How can an antibody grip a surface where charged side chains lie among nonpolar ones and exposed backbone? Charges and hydrogen-bonding groups need partners to repay the water they lose, and every side chain must fit the space available. The target here is a methylated-DNA--[protein]-cysteine S-methyltransferase from Candidatus Peribacteria, possibly just one domain of it.

Target: MHRKAILQWAAAHIEKADLSSALRSKALRELERYFSGSCSCRMDVPLPGTAFQRLVWRSLIRVPFGHTITYGELATRIGHPRAARAVGTALRKNPLPILVPCHRVVPASGGIGEYVGGTPRKRWLLQFERTGR

Starting antibody Fv: VH: EVQLQQSGAELVKPGASVKLSCTASGFTLTSYEMHWVKQRPEQGLEWIGRIDPKIGGARYDPKFQGKATITADTSSNSAYLQVSSLTSEDTAVYYCARGIQTTLDMDYWGQGTSVTVSS VL: DIQMTQTTSSLSASLGDRVTISCRASQDVYGYLNWYQQKPDGTVKLLIYYASRLQSGVPSRFSGSGSGTDYSLTISNLEQEDVATYFCQQLYGVSFTFGGGTKLEIK

Backbone model:
């Protein structure tokens, strides 16, 4: 099942992250809840990275389940409306896929765009959030 | 011109099912999502669920899981709501609404279909 | 499950008045909040999306504000056509719940 493989892939990122045991356990529980379809799956965890990367990731955490946002709109929300390319670069450095929902960021022109986990995983996640399957 | 035309009023008996339709014109159903909303007097608006007509999957408020079934037929540019095992609590006006695919905002609504469940 | 509360169920105002309708969420919805107008004939229209953005074709006397759990719809220069029930809706959760509505009448 694609779902189980995607869960295991995202869980591996949580296991590698520099998190306390308590935060890691909480992150894994939120990941499980995401695949049950019952939560927007938001968690306030310390995220390593540059100040700009953290700004992108914190704004992105607020984009809810089933929604998408363009690179440009995300750039506008963080106070850097001309920085859509830099936003894309920050998204490729996402340390916690799904919990930091970079799969929800799409091009204004339509289509899927790039994803840290590859296009097949992004397509699956977007479809899952729209339809539950 | 964007329009959502809903089927006519229904008088139905308890225990039966009803299937309501919502036909889109002025846009292609597969470019949007479709929502269904219930309104009982004094109870306000309740979101039932939504469907992505292109993919065919639907999501529901847990309160309506098993009670409501949302479907779409892209060839007729229509969405449907089936409500089963009708009781007096199902007496309501039912609205369909178009959803923006990215933000899910319900930007255009149908005129509503009145369903009355009486013995 | 995110509950939306509109504590004022009805209100009466005069033509030309400025009225404010309040909406409170049971948790932060991060601006994912819409306002709808339902006319007495049942017609429903989107007025405001993402807390403060005016929907195309809606008169500029309508405005939305707020953040966190507290949101407001303001109607300046009240007109007869504004007689309606106004609903807030959050779109942050997996279920898109509505407030109970505020019925506006012109005296």
């Amino acid at each position: 099942m694609h779902r189980k493989a995607i869960l295991q892939w995202a869980a591996a990122h949580i296991e590698k992250a520099d998190l306390s045991s308590a935060l890691r356990s909480k992150a894994l529980r939120e990941l499980e809840r995401y695949f049950s379809g019952s939560c927007s799956c938001r968690m306030d965890v310390p995220l390593p990275g540059t100040a700009f990367q953290r700004l992108v990731w914190r704004s992105l955490i607020r984009v809810p389940f089933g929604h998408t946002i363009t690179y440009g709109e995300l750039a506008t929300r963080i106070g850097h409306p001309r920085a859509a390319r830099a936003v894309g670069t920050a998204l490729r450095k996402n340390p916690l896929p799904i919990l930091v929902p970079c799969h929800r960021v799409v091009p204004a022109s339509g289509g899927i765009g790039e994803y840290v986990g590859g296009t097949p995983r992004k397509r699956w996640l977007l479809q899952f959030e729209r339809t539950g399957r | 011109e964007v329009q959502l035309q809903q089927s006519g009023a229904e008088l139905v008996k308890p225990g039966a099912s009803v299937k309501l339709s919502c036909t889109a014109s002025g846009f292609t159903l597969t470019s949007y999502e479709m929502h269904w909303v219930k309104q009982r007097p004094e109870q306000g608006l309740e979101w039932i669920g939504r469907i992505d007509p292109k993919i065919g999957g639907a999501r529901y408020d847990p309160k309506f899981q098993g009670k409501a079934t949302i479907t779409a037929d892209t060839s007729s540019n229509s969405a449907y709501l089936q409500v089963s095992s009708l009781t007096s609590e199902d007496t309501a006006v039912y609205y369909c609404a178009r959803g923006i695919q990215t933000t899910l905002d319900m930007d255009y609504w149908g005129q509503g279909t009145s369903v009355t469940v009486s013995s | 499950d995110i509950q939306m509360t509109q504590t004022t169920s009805s209100l009466s105002a005069s033509l030309g008045d400025r009225v404010t309708i309040s909406c409170r969420a049971s948790q932060d919805v991060y601006g994912y909040l819409n306002w709808y107008q339902q006319k007495p004939d049942g017609t429903v229209k989107l007025l405001i999306y993402y807390a403060s953005r005016l929907q195309s074709g809606v008169p500029s006397r309508f405005s939305g504000s707020g953040s966190g759990t507290d949101y407001s719809l303001t109607i300046s220069n009240l007109e007869q056509e504004d007689v309606a029930t106004y609903f807030c809706q959050q779109l942050y959760g997996v279920s898109f719940t509505f407030g109970g509505g505020t019925k506006l009448e012109i005296k």

All structures and outcomes come from computation, with nothing measured by experiment. Binder residues are marked HC (heavy chain) or LC (light chain), and unmarked residues are the target's. Numbering runs sequentially along each chain. Each trial is compared with the reference, the best design so far.

## Trial 1: HC 33

HC Glu33, in CDR-H1, only grazes Arg130. What does shortening it with E33D do?

Result: Predicted affinity increases, and this design becomes the reference. HC Asp33 forms a salt bridge with Arg130, and HC Gln101 now rests against that arginine. The shorter side chain probably positions the same charge better.

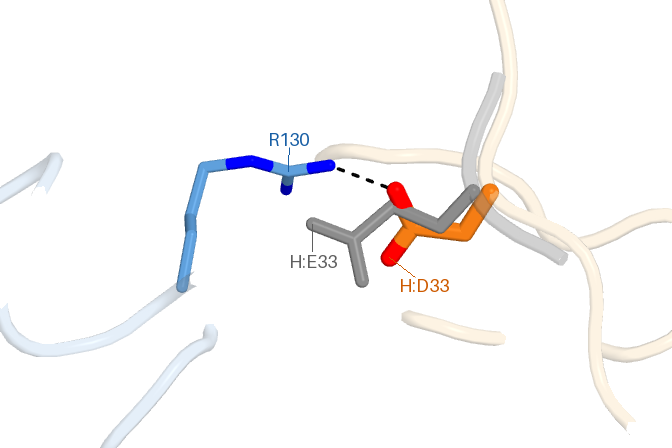
HC E33D beside Arg130, with the old side chain gray, the new one orange and target residues blue. Only one of the repeated predictions is pictured each time, with dashes for its possible hydrogen bonds; the text follows the consensus of the predictions, so the two can differ.

## Trial 2: HC 33, LC 28 and 92

HC Asp33 pairs with Arg130, LC Asp28 has no steady partner, and LC Tyr92 lies against Pro64. How do HC D33L, LC D28V and LC Y92K fare together?

Result: Predicted affinity is about the same, so the reference stays. HC Leu33 contacts Arg130 without a salt bridge, while LC Lys92 keeps Pro64 but nears the like-charged Arg42. The bridge seems dispensable, though the changes could offset one another.

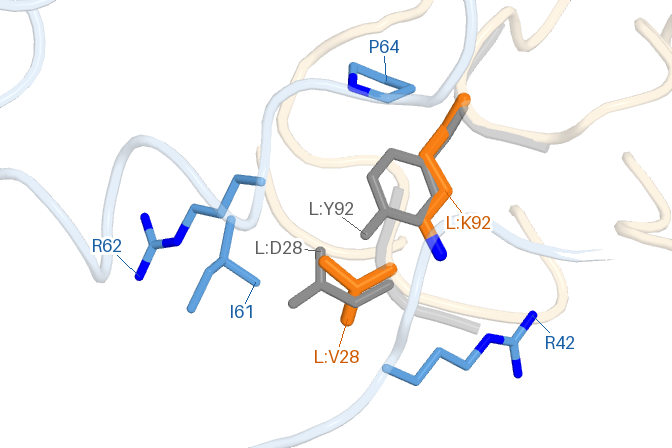
LC Y92K and D28V with Arg42, Ile61, Arg62 and Pro64.

## Trial 3: HC 101

HC Gln101, in CDR-H3, leans on Arg130 and hydrogen-bonds to it through backbone. What follows from Q101K?

Result: The model sees little difference in affinity, and the change is set aside. Lysine keeps both interactions despite its positive charge, perhaps because neither needs the glutamine amide.

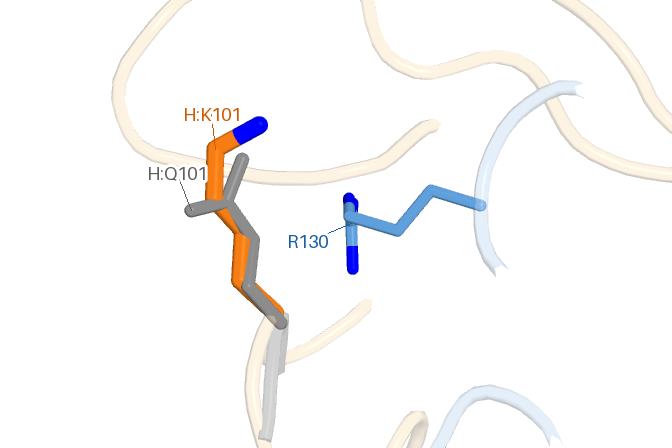
HC Q101K with Arg130.

## Trial 4: HC 52 and 102, LC 50

HC Asp52 forms a salt bridge with Arg130, HC Thr102 bonds backbone to backbone with Thr68, and LC Tyr50 lies along Arg77 and hydrogen-bonds to it. What happens with HC D52W, HC T102H and LC Y50E?

Result: This design is far less likely to bind, by the model, and is discarded. No reliable complex emerges, so its contacts cannot be read and no single change can be blamed.

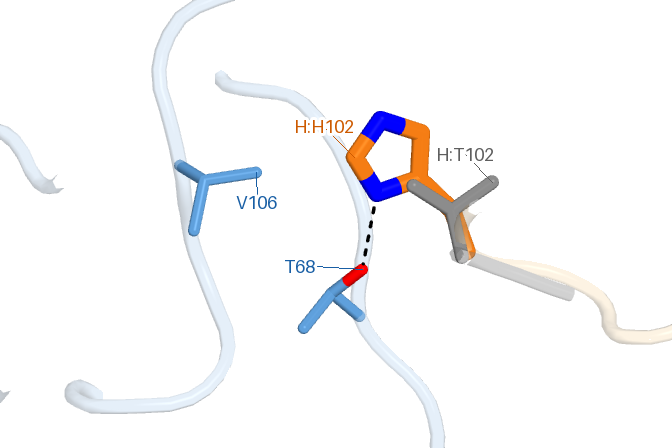
HC T102H with Thr68 and Val106.

## Trial 5: HC 55, LC 30 and 53

HC Ile55 touches Gln127 and Thr131. LC Tyr30 touches Arg42 and Arg62, hydrogen-bonding to the former, and LC Arg53 pairs with Glu73. What comes of HC I55A, LC Y30D and LC R53K?

Result: Predicted affinity is lower, and the reference stands. LC Asp30 and LC Asp28 gain salt bridges to Arg62 and Arg42 respectively, but HC Ala55 scarcely reaches Thr131 and LC Lys53 loses Glu73. The losses may outweigh the gains.

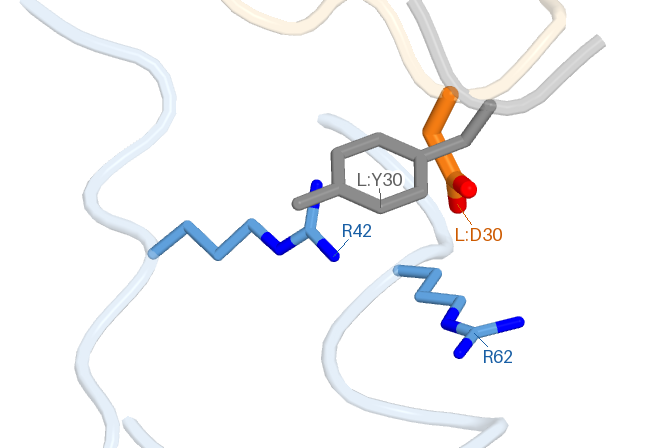
LC Y30D with Arg42 and Arg62.

## Trial 6: LC 91

The backbone of LC Leu91, in CDR-L3, hydrogen-bonds to His67. How does L91F affect the complex?

Result: The change is expected to reduce affinity sharply and is dropped. LC Phe91 loses that bond and only brushes Pro64, while HC Asp52 and HC Gln101 lose contacts with Arg130. The larger ring probably disturbs how both chains sit.

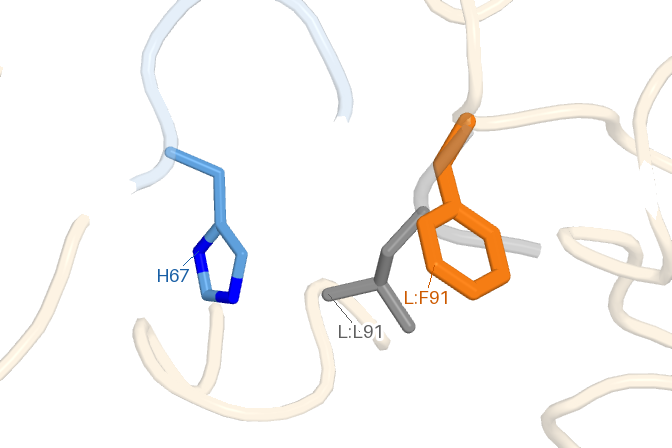
LC L91F with His67.

## Trial 7: HC 55, LC 27 and 32

HC Ile55 meets Gln127 and Thr131, and LC Gln27 has no lasting contact. LC Tyr32 rests on Pro64 and His67 and hydrogen-bonds to Arg77. What do HC I55V, LC Q27N and LC Y32L do?

Result: Predicted affinity decreases greatly, leaving the reference in place. The antibody docks differently, with HC Val55 against Ala51 and LC Leu32 against Arg62. Losing the tyrosine's ring and hydroxyl is a plausible cause, though not isolated here.

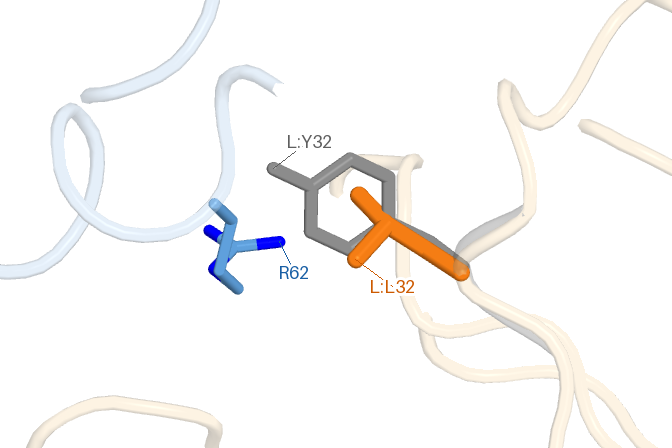
LC Y32L with Arg62, the reference binder superimposed on this trial's model.

## Trial 8: LC 30

LC Tyr30, in CDR-L1, contacts Arg42 and Arg62. What is the effect of Y30V?

Result: Expected affinity holds roughly steady, and the reference is retained. Valine keeps only Arg62, but LC Asp28 gains a salt bridge to that arginine, which may compensate.

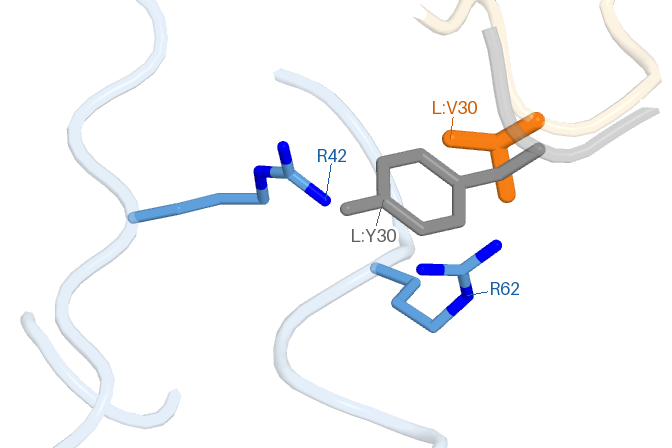
LC Y30V with Arg42 and Arg62.

## Trial 9: HC 55

HC Ile55, in CDR-H2, sits against Gln127 and Thr131. How does the polar change I55Q compare?

Result: Predicted affinity hardly moves, so isoleucine stays. Glutamine hydrogen-bonds to Gln127 and, through backbone, to Arg133, but gives up Thr131. Polar and nonpolar contacts appear to trade evenly here.

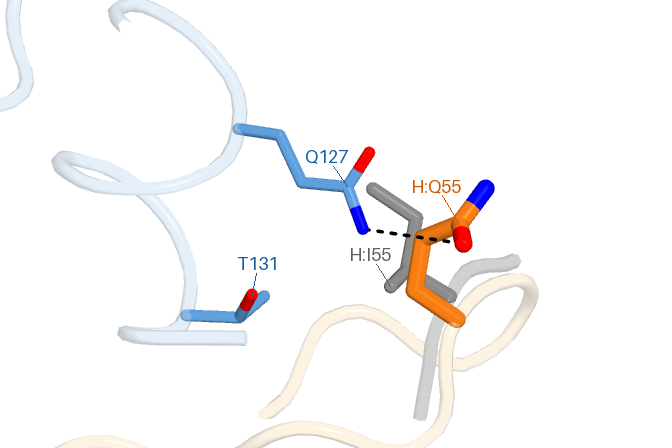
HC I55Q with Gln127 and Thr131.

## Trial 10: HC 33

HC Asp33 makes its salt bridge with Arg130. What does D33W bring?

Result: By the model, the variant is much less likely to bind, and aspartate remains. Tryptophan touches Arg130, but HC Arg50 loses its hydrogen bond to that residue's backbone and HC Asp52 loses close contact. Since leucine is tolerated in trial 2, bulk is a likelier cause than lost charge.

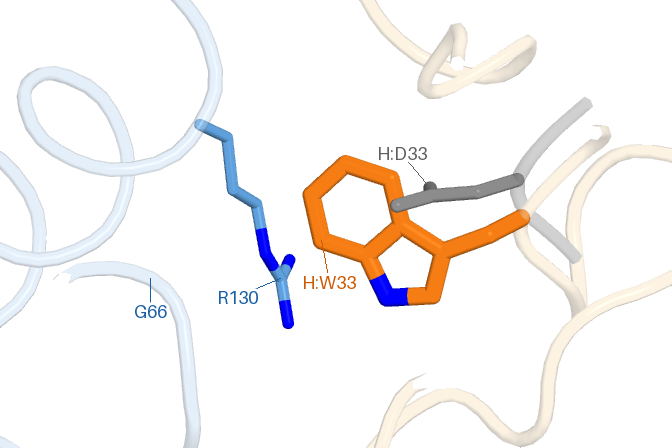
HC D33W with Gly66 and Arg130.

## Trial 11: LC 32

LC Tyr32, in CDR-L1, spans Pro64, His67 and Arg77. What happens with Y32S alone?

Result: Predicted affinity is far lower, and tyrosine is kept. Serine makes only a glancing contact with Pro64. It has a hydroxyl too, but apparently lacks the reach for Arg77 and the surface to cover His67.

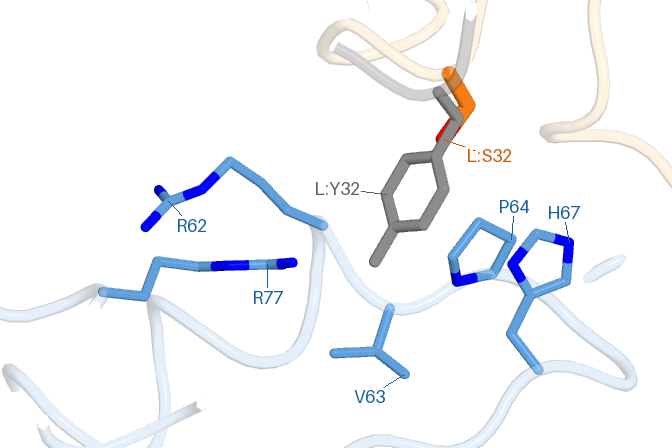
LC Y32S with Arg62, Val63, Pro64, His67 and Arg77.

## Trial 12: HC 33, LC 30 and 55

HC Asp33 engages Arg130, LC Tyr30 contacts Arg42 and Arg62, and LC Gln55 has no steady partner. How do HC D33F, LC Y30D and LC Q55H perform?

Result: The combination is expected to reduce affinity greatly and is not kept. LC Asp30 again pairs with Arg62. HC Phe33 touches Arg130, but HC Asp52 and HC Gln101 no longer press against it. The resemblance to trial 10 suggests crowding, without proving it.

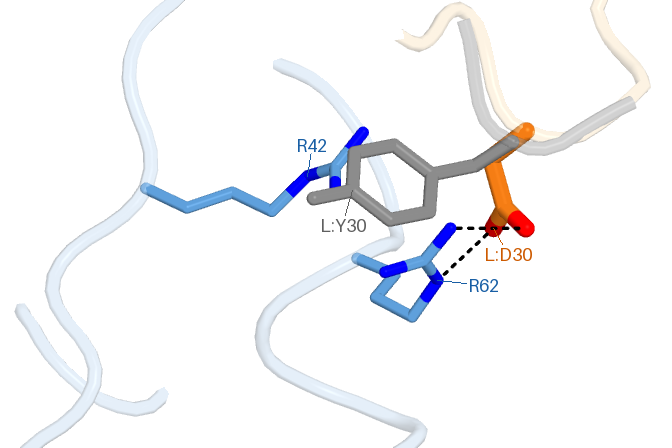
LC Y30D with Arg42 and Arg62.

## Trial 13: HC 101 and 104, LC 30

HC Gln101 contacts Arg130, HC Leu104 touches His67, and LC Tyr30 meets Arg42 and Arg62. What results from HC Q101K, HC L104F and LC Y30A?

Result: Predicted affinity is higher, and all three changes enter the reference. HC Phe104 covers Gly66 as well as His67, and HC Lys101 keeps its backbone bond. LC Ala30 retains Arg62, while LC Asp28 now bridges Arg42 and Arg62. The broader ring and new bridges may outweigh contacts lost by HC Ile55 and HC Arg59, but individual credit is uncertain.

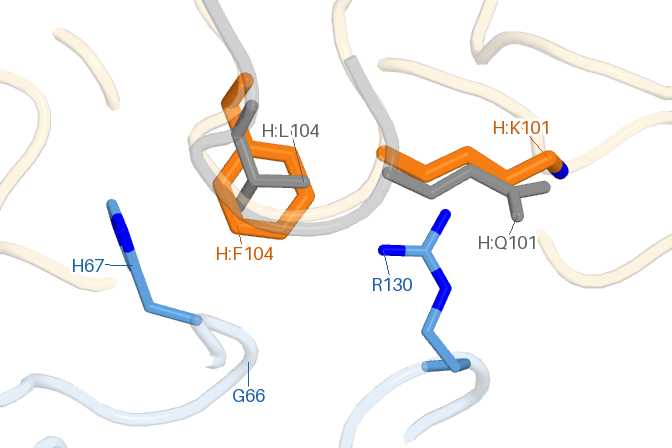
HC Q101K and L104F with Gly66, His67 and Arg130.

## Trial 14: HC 29 and 103, LC 93

HC Thr103 just brushes His67, while HC Leu29 and LC Gly93 make no steady target contact. What about HC L29V, HC T103S and LC G93S?

Result: These changes are expected to enhance affinity and are carried forward. HC Ser103 still grazes His67, LC Ser93 grazes Ser40, and LC Val94 shifts from Cys39 to Phe65. These small differences do not clearly explain the gain.

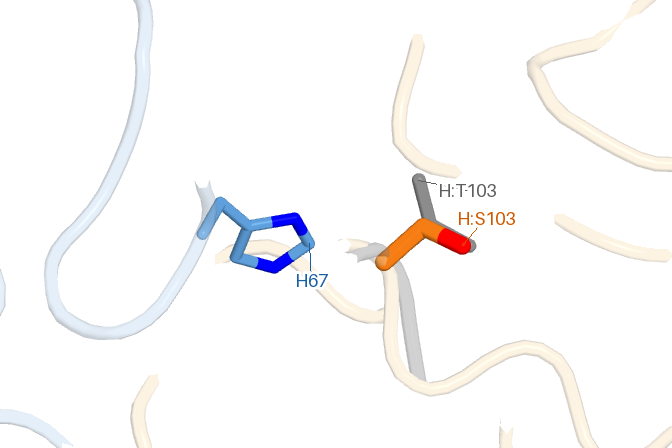
HC T103S with His67.

## What the target wants

The design from trial 14 is the best overall, with a confidently modelled interface and far higher predicted affinity than the start.

Final antibody: VH: EVQLQQSGAELVKPGASVKLSCTASGFTVTSYDMHWVKQRPEQGLEWIGRIDPKIGGARYDPKFQGKATITADTSSNSAYLQVSSLTSEDTAVYYCARGIKTSFDMDYWGQGTSVTVSS VL: DIQMTQTTSSLSASLGDRVTISCRASQDVAGYLNWYQQKPDGTVKLLIYYASRLQSGVPSRFSGSGSGTDYSLTISNLEQEDVATYFCQQLYSVSFTFGGGTKLEIK

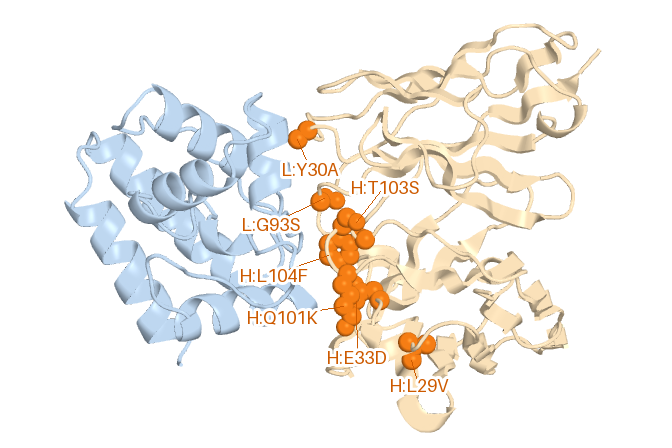
The whole final complex, with the target pale blue, the binder pale orange and side chains that differ from the start as orange spheres.

The predictions favor compact acids around Arg130, supplied by HC Asp33 and HC Asp52, and a tyrosine at LC 32 spanning Pro64, His67 and Arg77. Backbone hydrogen bonds from LC Leu91 to His67 and HC Thr102 to Thr68 help seat the loops. The best model also has LC Tyr50 on Arg77, LC Arg53 paired with Glu73, HC Phe104 over Gly66 and His67, and a small LC 30 beside LC Asp28, which pairs with Arg42 and Arg62. None of these last features is tested alone, apart from a neutral valine at LC 30.

HC 55 tolerates isoleucine or glutamine, and HC 101 glutamine or lysine. The predictions argue against large aromatic rings at HC 33 or LC 91, and against shrinking LC Tyr32.